# Mutating a helical minibinder against BLOC-1-related complex subunit 7

The target is BLOC-1-related complex subunit 7, part of a complex that helps position lysosomes. The site is almost entirely helical and mixes hydrophobic, polar and charged side chains. The binder is an 81-residue minibinder with three helices.

Target sequence: VMATGTPDSQARFGQSVKGLLTEKVTTCGTDVIALTKQVLKGSRSSELLGQAARNMVLQEDAILHSEDSLRKMAIITTHLQYQQEAIQKNVEQSSDLQDQLNHLLK

Starting binder: SIEIIKKILKRLLEIVELVKEFNSKDDSSLSIDENLEYLRKFRRVLKELFKAVVELLEKNSDGDESLIEVAEIMKKRISSN

Predicted starting complex, target first:
Amino acid sequence: VMATGTPDSQARFGQSVKGLLTEKVTTCGTDVIALTKQVLKGSRSSELLGQAARNMVLQEDAILHSEDSLRKMAIITTHLQYQQEAIQKNVEQSSDLQDQLNHLLK
Amino acid sequence: SIEIIKKILKRLLEIVELVKEFNSKDDSSLSIDENLEYLRKFRRVLKELFKAVVELLEKNSDGDESLIEVAEIMKKRISSN
Repeated sequence: VMATGTPDSQARFGQSVKGLLTEKVTTCGTDVIALTKQVLKGSRSSELLGQAARNMVLQEDAILHSEDSLRKMAIITTHLQYQQEAIQKNVEQSSDLQDQLNHLLK
Repeated sequence: SIEIIKKILKRLLEIVELVKEFNSKDDSSLSIDENLEYLRKFRRVLKELFKAVVELLEKNSDGDESLIEVAEIMKKRISSN
């Protein structure tokens, strides 16, 4: 009956996004810790600092791509919701007519 | 340089808190648009973390072209959508 963003569909999207964010936050946290350790130790290795910072950029970019994909899915889901609402309206109209006919034929 | 590190750790804590809030939500209770909002919030705070990291890189670059280049890449990400 009700199906816009069904619980199963929303749960699968939510789990996927949660997995993504958890993974990317863990990676960014690791990179941040590596950066701060190098600075606190007095190490000025440009390779290590640059590597960590570039990896942080990669994590942000991956999240942007996921945002774009989810935005495209949101558009599709919205169109499906409109179609489902139209179908439900037609089902309700048909059920009302069926009830009226059943009542008359008694 | 301690002050910059404090900024960085503060921003990392904000990100962790946001992910923790998000993970505490029931998966079936969030629409696609609500999931989008969390991703956008995360990227916004991540860009604030980038600002602090750029400060650290610039202070520690000593003219190193590799670090200057990475800092410029991060600045572009900060200003992009």

Every structure here is a computed model, and every binding outcome is a prediction drawn from such models, not a measurement. Each step makes one mutation in the current lead, which is initially the starting binder.

## The second helix and the end of the first

Changing the binder's arginine 43 to lysine makes predicted binding far weaker. In the second helix, Arg43 forms salt bridges with the target's Glu60 and Glu67 and lies against Ile63 and Leu64. The lysine variant yields no reliable model of the complex, so its contacts are unknown. Positive charge alone seems insufficient, perhaps because lysine lacks arginine's reach and broad hydrogen-bonding tip.

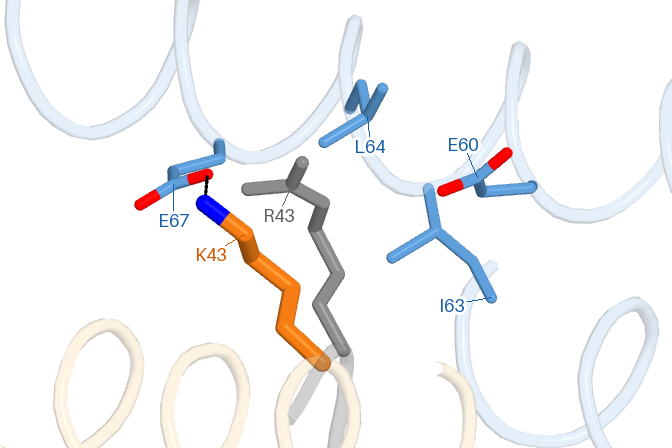
Arginine 43 to lysine near the target's Glu60, Ile63, Leu64 and Glu67, with the old side chain gray, the new one orange and target residues blue. These views use one predicted model apiece and draw its polar contacts as dashes; the description keeps to bonds found in a majority of the models.

With asparagine 60 to histidine, predicted binding is essentially unchanged. At the end of the second helix, the binder's Asn60 touches and hydrogen-bonds to the target's Arg44, whereas histidine rests against the target's Val39. That hydrogen bond appears replaceable, and the starting binder remains the current lead.

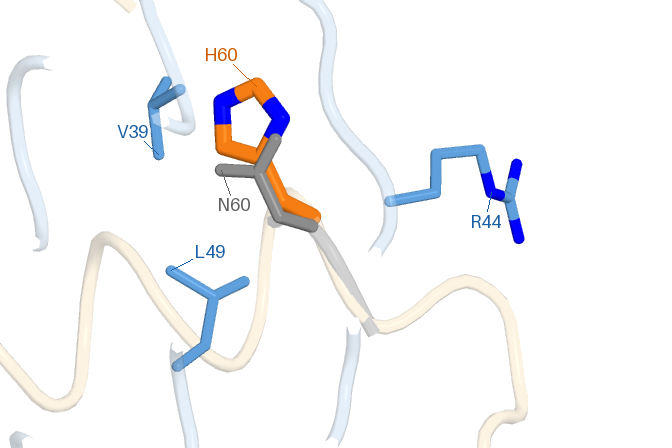
Asparagine 60 to histidine, with the target's Val39, Arg44 and Leu49.

Asparagine 23 to valine leaves the modelled interaction about level. Both residues, at the end of the binder's first helix, make a backbone hydrogen bond with the target's Lys18. A bond made by the main chain can survive a change of side chain, which may explain the tolerance. Asn23 stays.

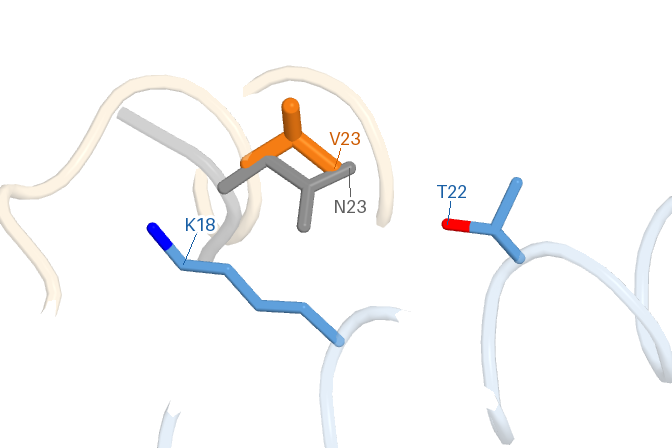
Asparagine 23 to valine, with the target's Lys18 and Thr22.

## Hydrophobic contacts across the three helices

Mutating phenylalanine 42 to tyrosine makes predicted binding stronger. In the binder's second helix, Phe42 sits against the target's Leu21, Val25 and Ile63. Tyrosine keeps these contacts, adds Lys24 and hydrogen-bonds to the target backbone at Lys24 and Val25. The gain probably comes from a hydroxyl that finds polar partners while the ring stays among hydrophobic neighbours. The Tyr42 variant becomes the current lead.

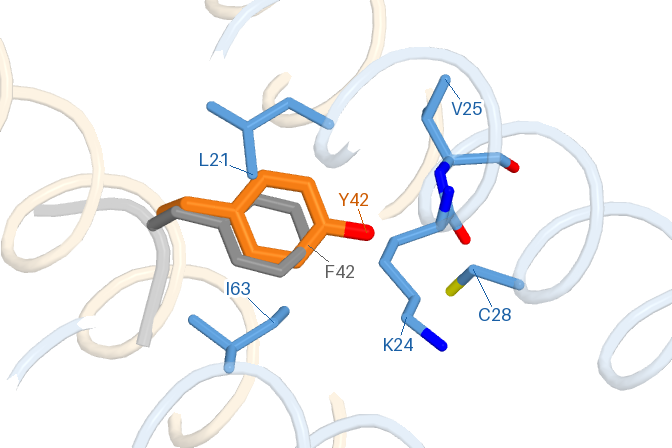
Phenylalanine 42 to tyrosine, with the target's Leu21, Lys24, Val25, Cys28 and Ile63.

Predicted binding holds steady when phenylalanine 22 becomes leucine. This first-helix residue covers the target's Val17, Lys18 and Leu21, and the smaller leucine no longer reaches Leu21. Nearby, the binder's Ser28 picks up contacts with the target's Gln10 and Ala11. An aromatic ring seems optional here, though the current lead keeps it.

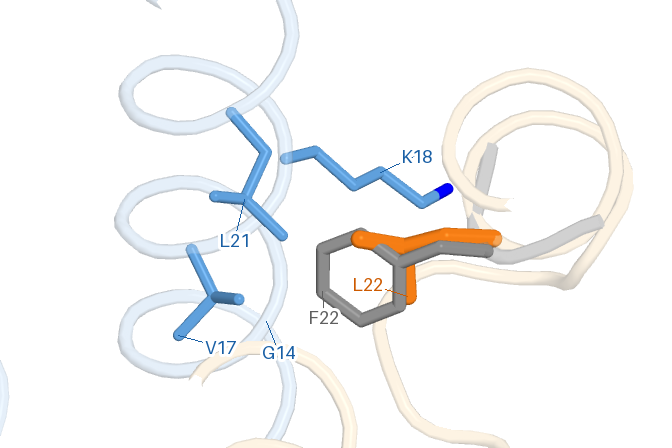
Phenylalanine 22 to leucine, with the target's Gly14, Val17, Lys18 and Leu21.

Leucine 12 to phenylalanine makes no appreciable difference to the modelled interaction. From the binder's first helix, Leu12 meets the target's Cys28, Gly29 and Val32, and phenylalanine extends this to Val25. The absence of a side chain on Gly29 may leave room for the ring, but the added contact brings no net benefit and Leu12 is retained.

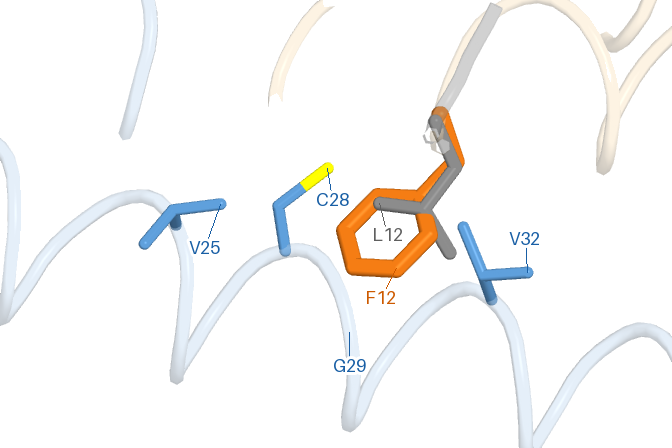
Leucine 12 to phenylalanine, with the target's Val25, Cys28, Gly29 and Val32.

When methionine 74 becomes tryptophan, the modelled interaction gets much weaker. In the current lead, this third-helix methionine nestles against the target's Ala53, Met56 and Val57. With tryptophan, the binder cannot be placed on the target with confidence. A large, rigid ring plausibly fails to fit where a flexible chain does, so Met74 stays.

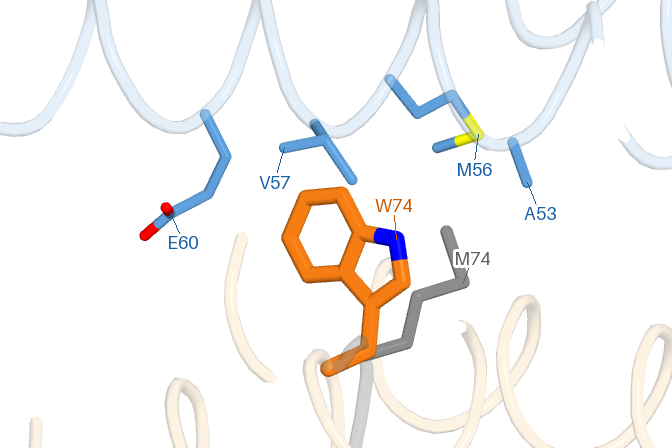
Methionine 74 to tryptophan, with the target's Ala53, Met56, Val57 and Glu60.

## Charged positions in the second helix and the preceding loop

Arginine 43 to phenylalanine gives far weaker predicted binding. The ring still touches the target's Ile63 and Leu64, but the salt bridges to Glu60 and Glu67 disappear and the binder's pose shifts. Taken with the lysine result, this suggests that neither hydrophobic contact nor charge alone replaces an arginine spanning the glutamates. Arg43 is kept.

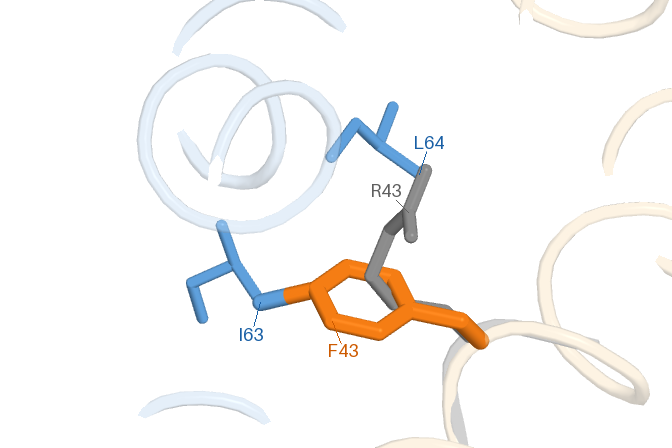
Arginine 43 to phenylalanine, with the target's Ile63 and Leu64 and the old binder overlaid on the new pose.

The modelled interaction gets much weaker with lysine 25 to aspartate. In the loop after the binder's first helix, either residue makes a backbone hydrogen bond with the target's Lys18. Elsewhere, the binder's Asp27 leaves the target's Ala11, and Tyr42 loses touch with the target's Lys24. These changes do not readily explain so large a drop, though another negative charge near Asp27 might unsettle the loop. Lys25 remains.

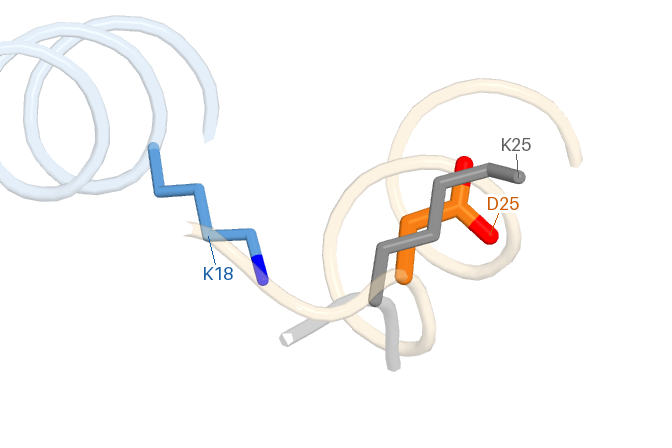
Lysine 25 to aspartate, with the target's Lys18.

## The ends of the second helix and the binder's tail

Replacing leucine 57 with asparagine makes predicted binding weaker. Late in the binder's second helix, Leu57 rests on the target's Leu49 and Ala53, while asparagine reaches only Leu49. A polar amide is probably a poor match for this nonpolar surface, and the current lead keeps leucine.

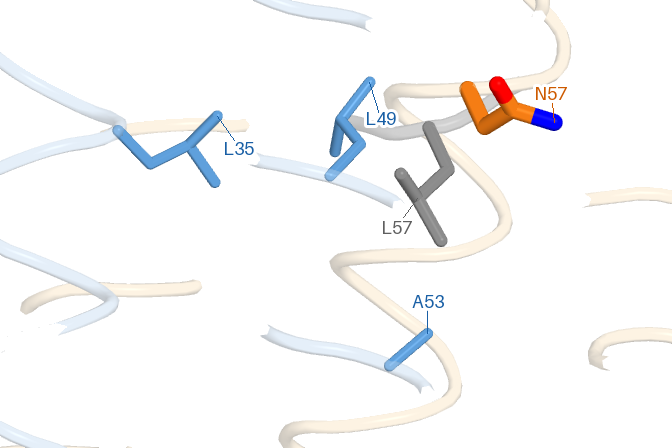
Leucine 57 to asparagine, with the target's Leu35, Leu49 and Ala53.

After asparagine 35 is changed to proline, predicted binding stays about the same. The binder's Asn35 touches the target's Val17, and proline touches Phe13 as well. Proline often disrupts helices, but it may be tolerated here because it lies near the start of the second helix, where backbone hydrogen bonding is less demanding. The mutation is not carried forward.

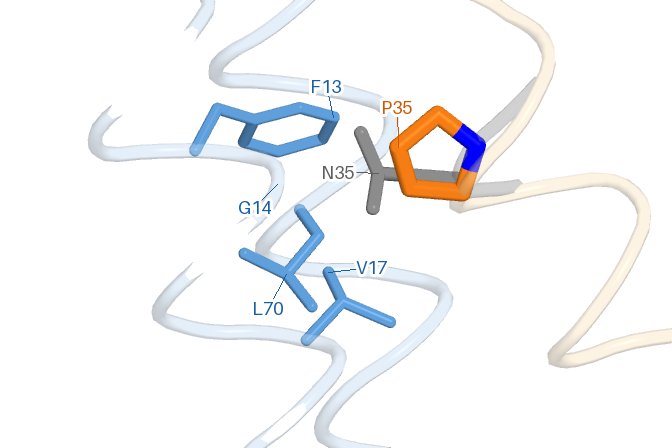
Asparagine 35 to proline, with the target's Phe13, Gly14, Val17 and Leu70.

Asparagine 81 to methionine leaves predicted binding far weaker. At the binder's C-terminus, Asn81 only grazes the target's Leu64, whereas methionine settles against Glu60. Distant contacts also go, including the binder's Ile5 with the target's Val39 and the binder's Ile32 with the target's Leu70. Methionine might disturb the salt bridges around Glu60, but the contacts leave the size of the effect unexplained. Asn81 is retained.

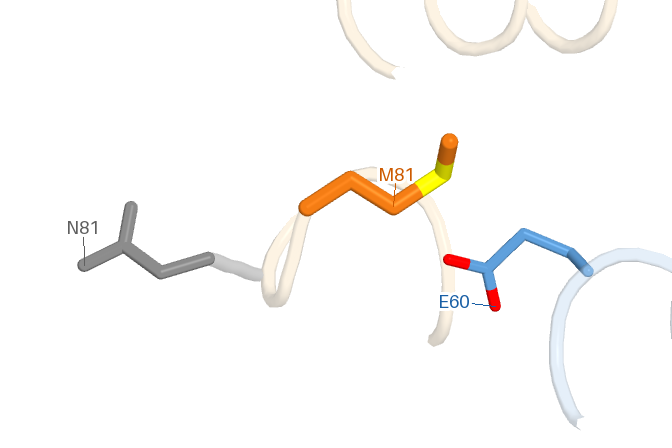
Asparagine 81 to methionine, with the target's Glu60.

## Packing along the inner faces of the helices

With valine 70 to threonine, the modelled interaction gets weaker. Both side chains, in the binder's third helix, contact the target's Ala53 and Arg54, and threonine adds a hydrogen bond to Arg54. However, the binder's Glu69 loses its salt bridge to that arginine, and Met74 comes away from the target's Ala53. The new bond apparently does not repay the loss of a fully hydrophobic side chain, so Val70 stays.

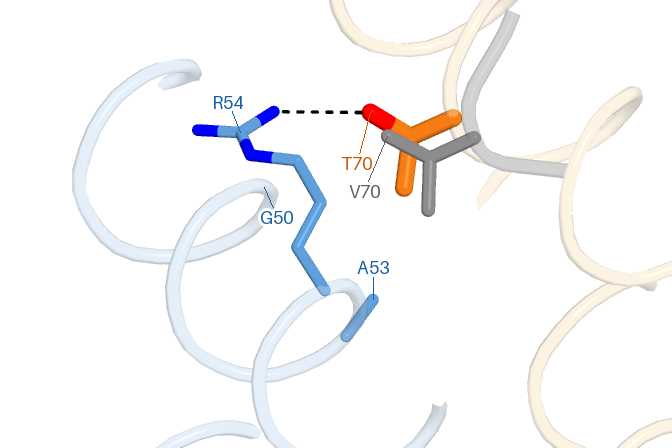
Valine 70 to threonine, with the target's Gly50, Ala53 and Arg54.

Predicted binding is weaker when phenylalanine 50 becomes leucine. From the binder's second helix, Phe50 spans the target's Met56, Val57 and Glu60. Leucine misses Val57, and the binder's Leu57 also parts from the target's Ala53. The ring's breadth seems to matter more here than at position 22, and the current lead keeps Phe50.

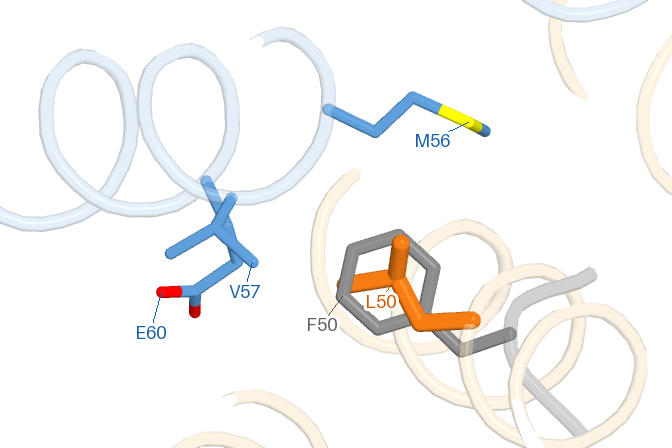
Phenylalanine 50 to leucine, with the target's Met56, Val57 and Glu60.

Valine 19 to leucine makes the modelled interaction weaker. In the first helix, Val19 touches the target's Leu21 and Val25, and leucine adds Thr22. Meanwhile, the binder's Asn23 loses a hydrogen bond to Thr22, and its Leu12 and Leu39 separate from the target's Cys28 and Leu21, respectively. The longer side chain may push its neighbours out of place, and Val19 remains.

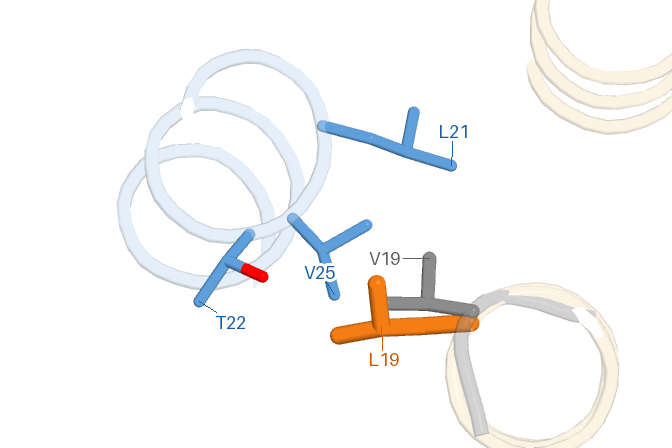
Valine 19 to leucine, with the target's Leu21, Thr22 and Val25.

Changing isoleucine 15 to methionine makes the modelled interaction stronger. Ile15, in the first helix, presses on the target's Val25, while methionine only brushes Val25, Cys28 and Gln59, so direct contact does not explain the gain. Around it, the binder's Val19 reaches the target's Thr22 and Leu39 reaches the target's Ile63 and Ser66, although Tyr42 lets go of the target's Lys24. An unbranched, flexible side chain may allow the helices to settle more closely. This variant becomes the current lead.

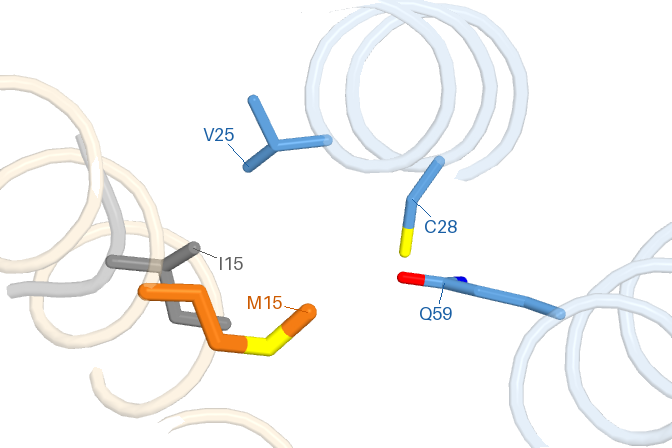
Isoleucine 15 to methionine, with the target's Val25, Cys28 and Gln59.

## The whole interface

The best design carries phenylalanine 42 to tyrosine and isoleucine 15 to methionine. Its predicted binding is far stronger than the starting binder's, and its interface is modelled with confidence. Tyr42 now hydrogen-bonds to the target's Gln59 and to the backbone of Val25.

Final binder: SIEIIKKILKRLLEMVELVKEFNSKDDSSLSIDENLEYLRKYRRVLKELFKAVVELLEKNSDGDESLIEVAEIMKKRISSN

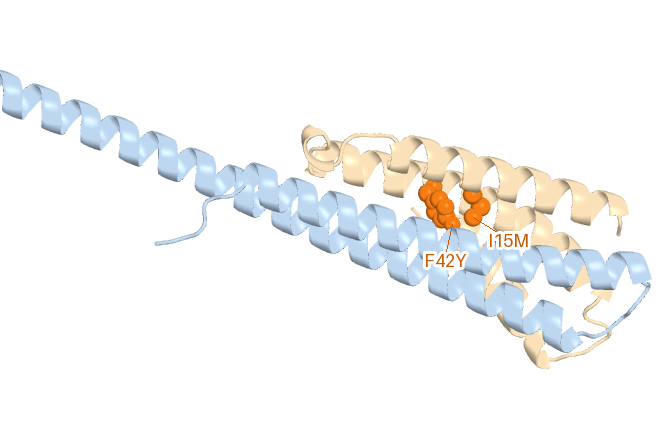
The final complex, with the target pale blue, the binder pale orange and the side chains that differ from the start shown as orange spheres.

Against this target, the predictions favor a broad hydrophobic face with well-placed polar anchors. The binder's position 43 calls for arginine, bridging the target's Glu60 and Glu67. Position 42 does best with tyrosine, whose ring meets the target's Leu21, Val25 and Ile63 while its hydroxyl forms hydrogen bonds. Around the target's Leu49, Ala53, Met56 and Val57, the preferred binder residues are nonpolar and closely sized: Phe50, Leu57, Val70 and Met74. On the first helix, the models favor flexible Met15 and compact Val19, while binder positions 12, 22, 23, 35 and 60 each tolerate the substitution tried.

The predictions argue against replacing the binder's Arg43, adding bulk at 19 or 74, shrinking the ring at 50, or putting polar groups at 57 or 70. They also disfavor aspartate at 25 and methionine at 81, for less clear reasons. A new contact is worth judging by what happens to the interface around it.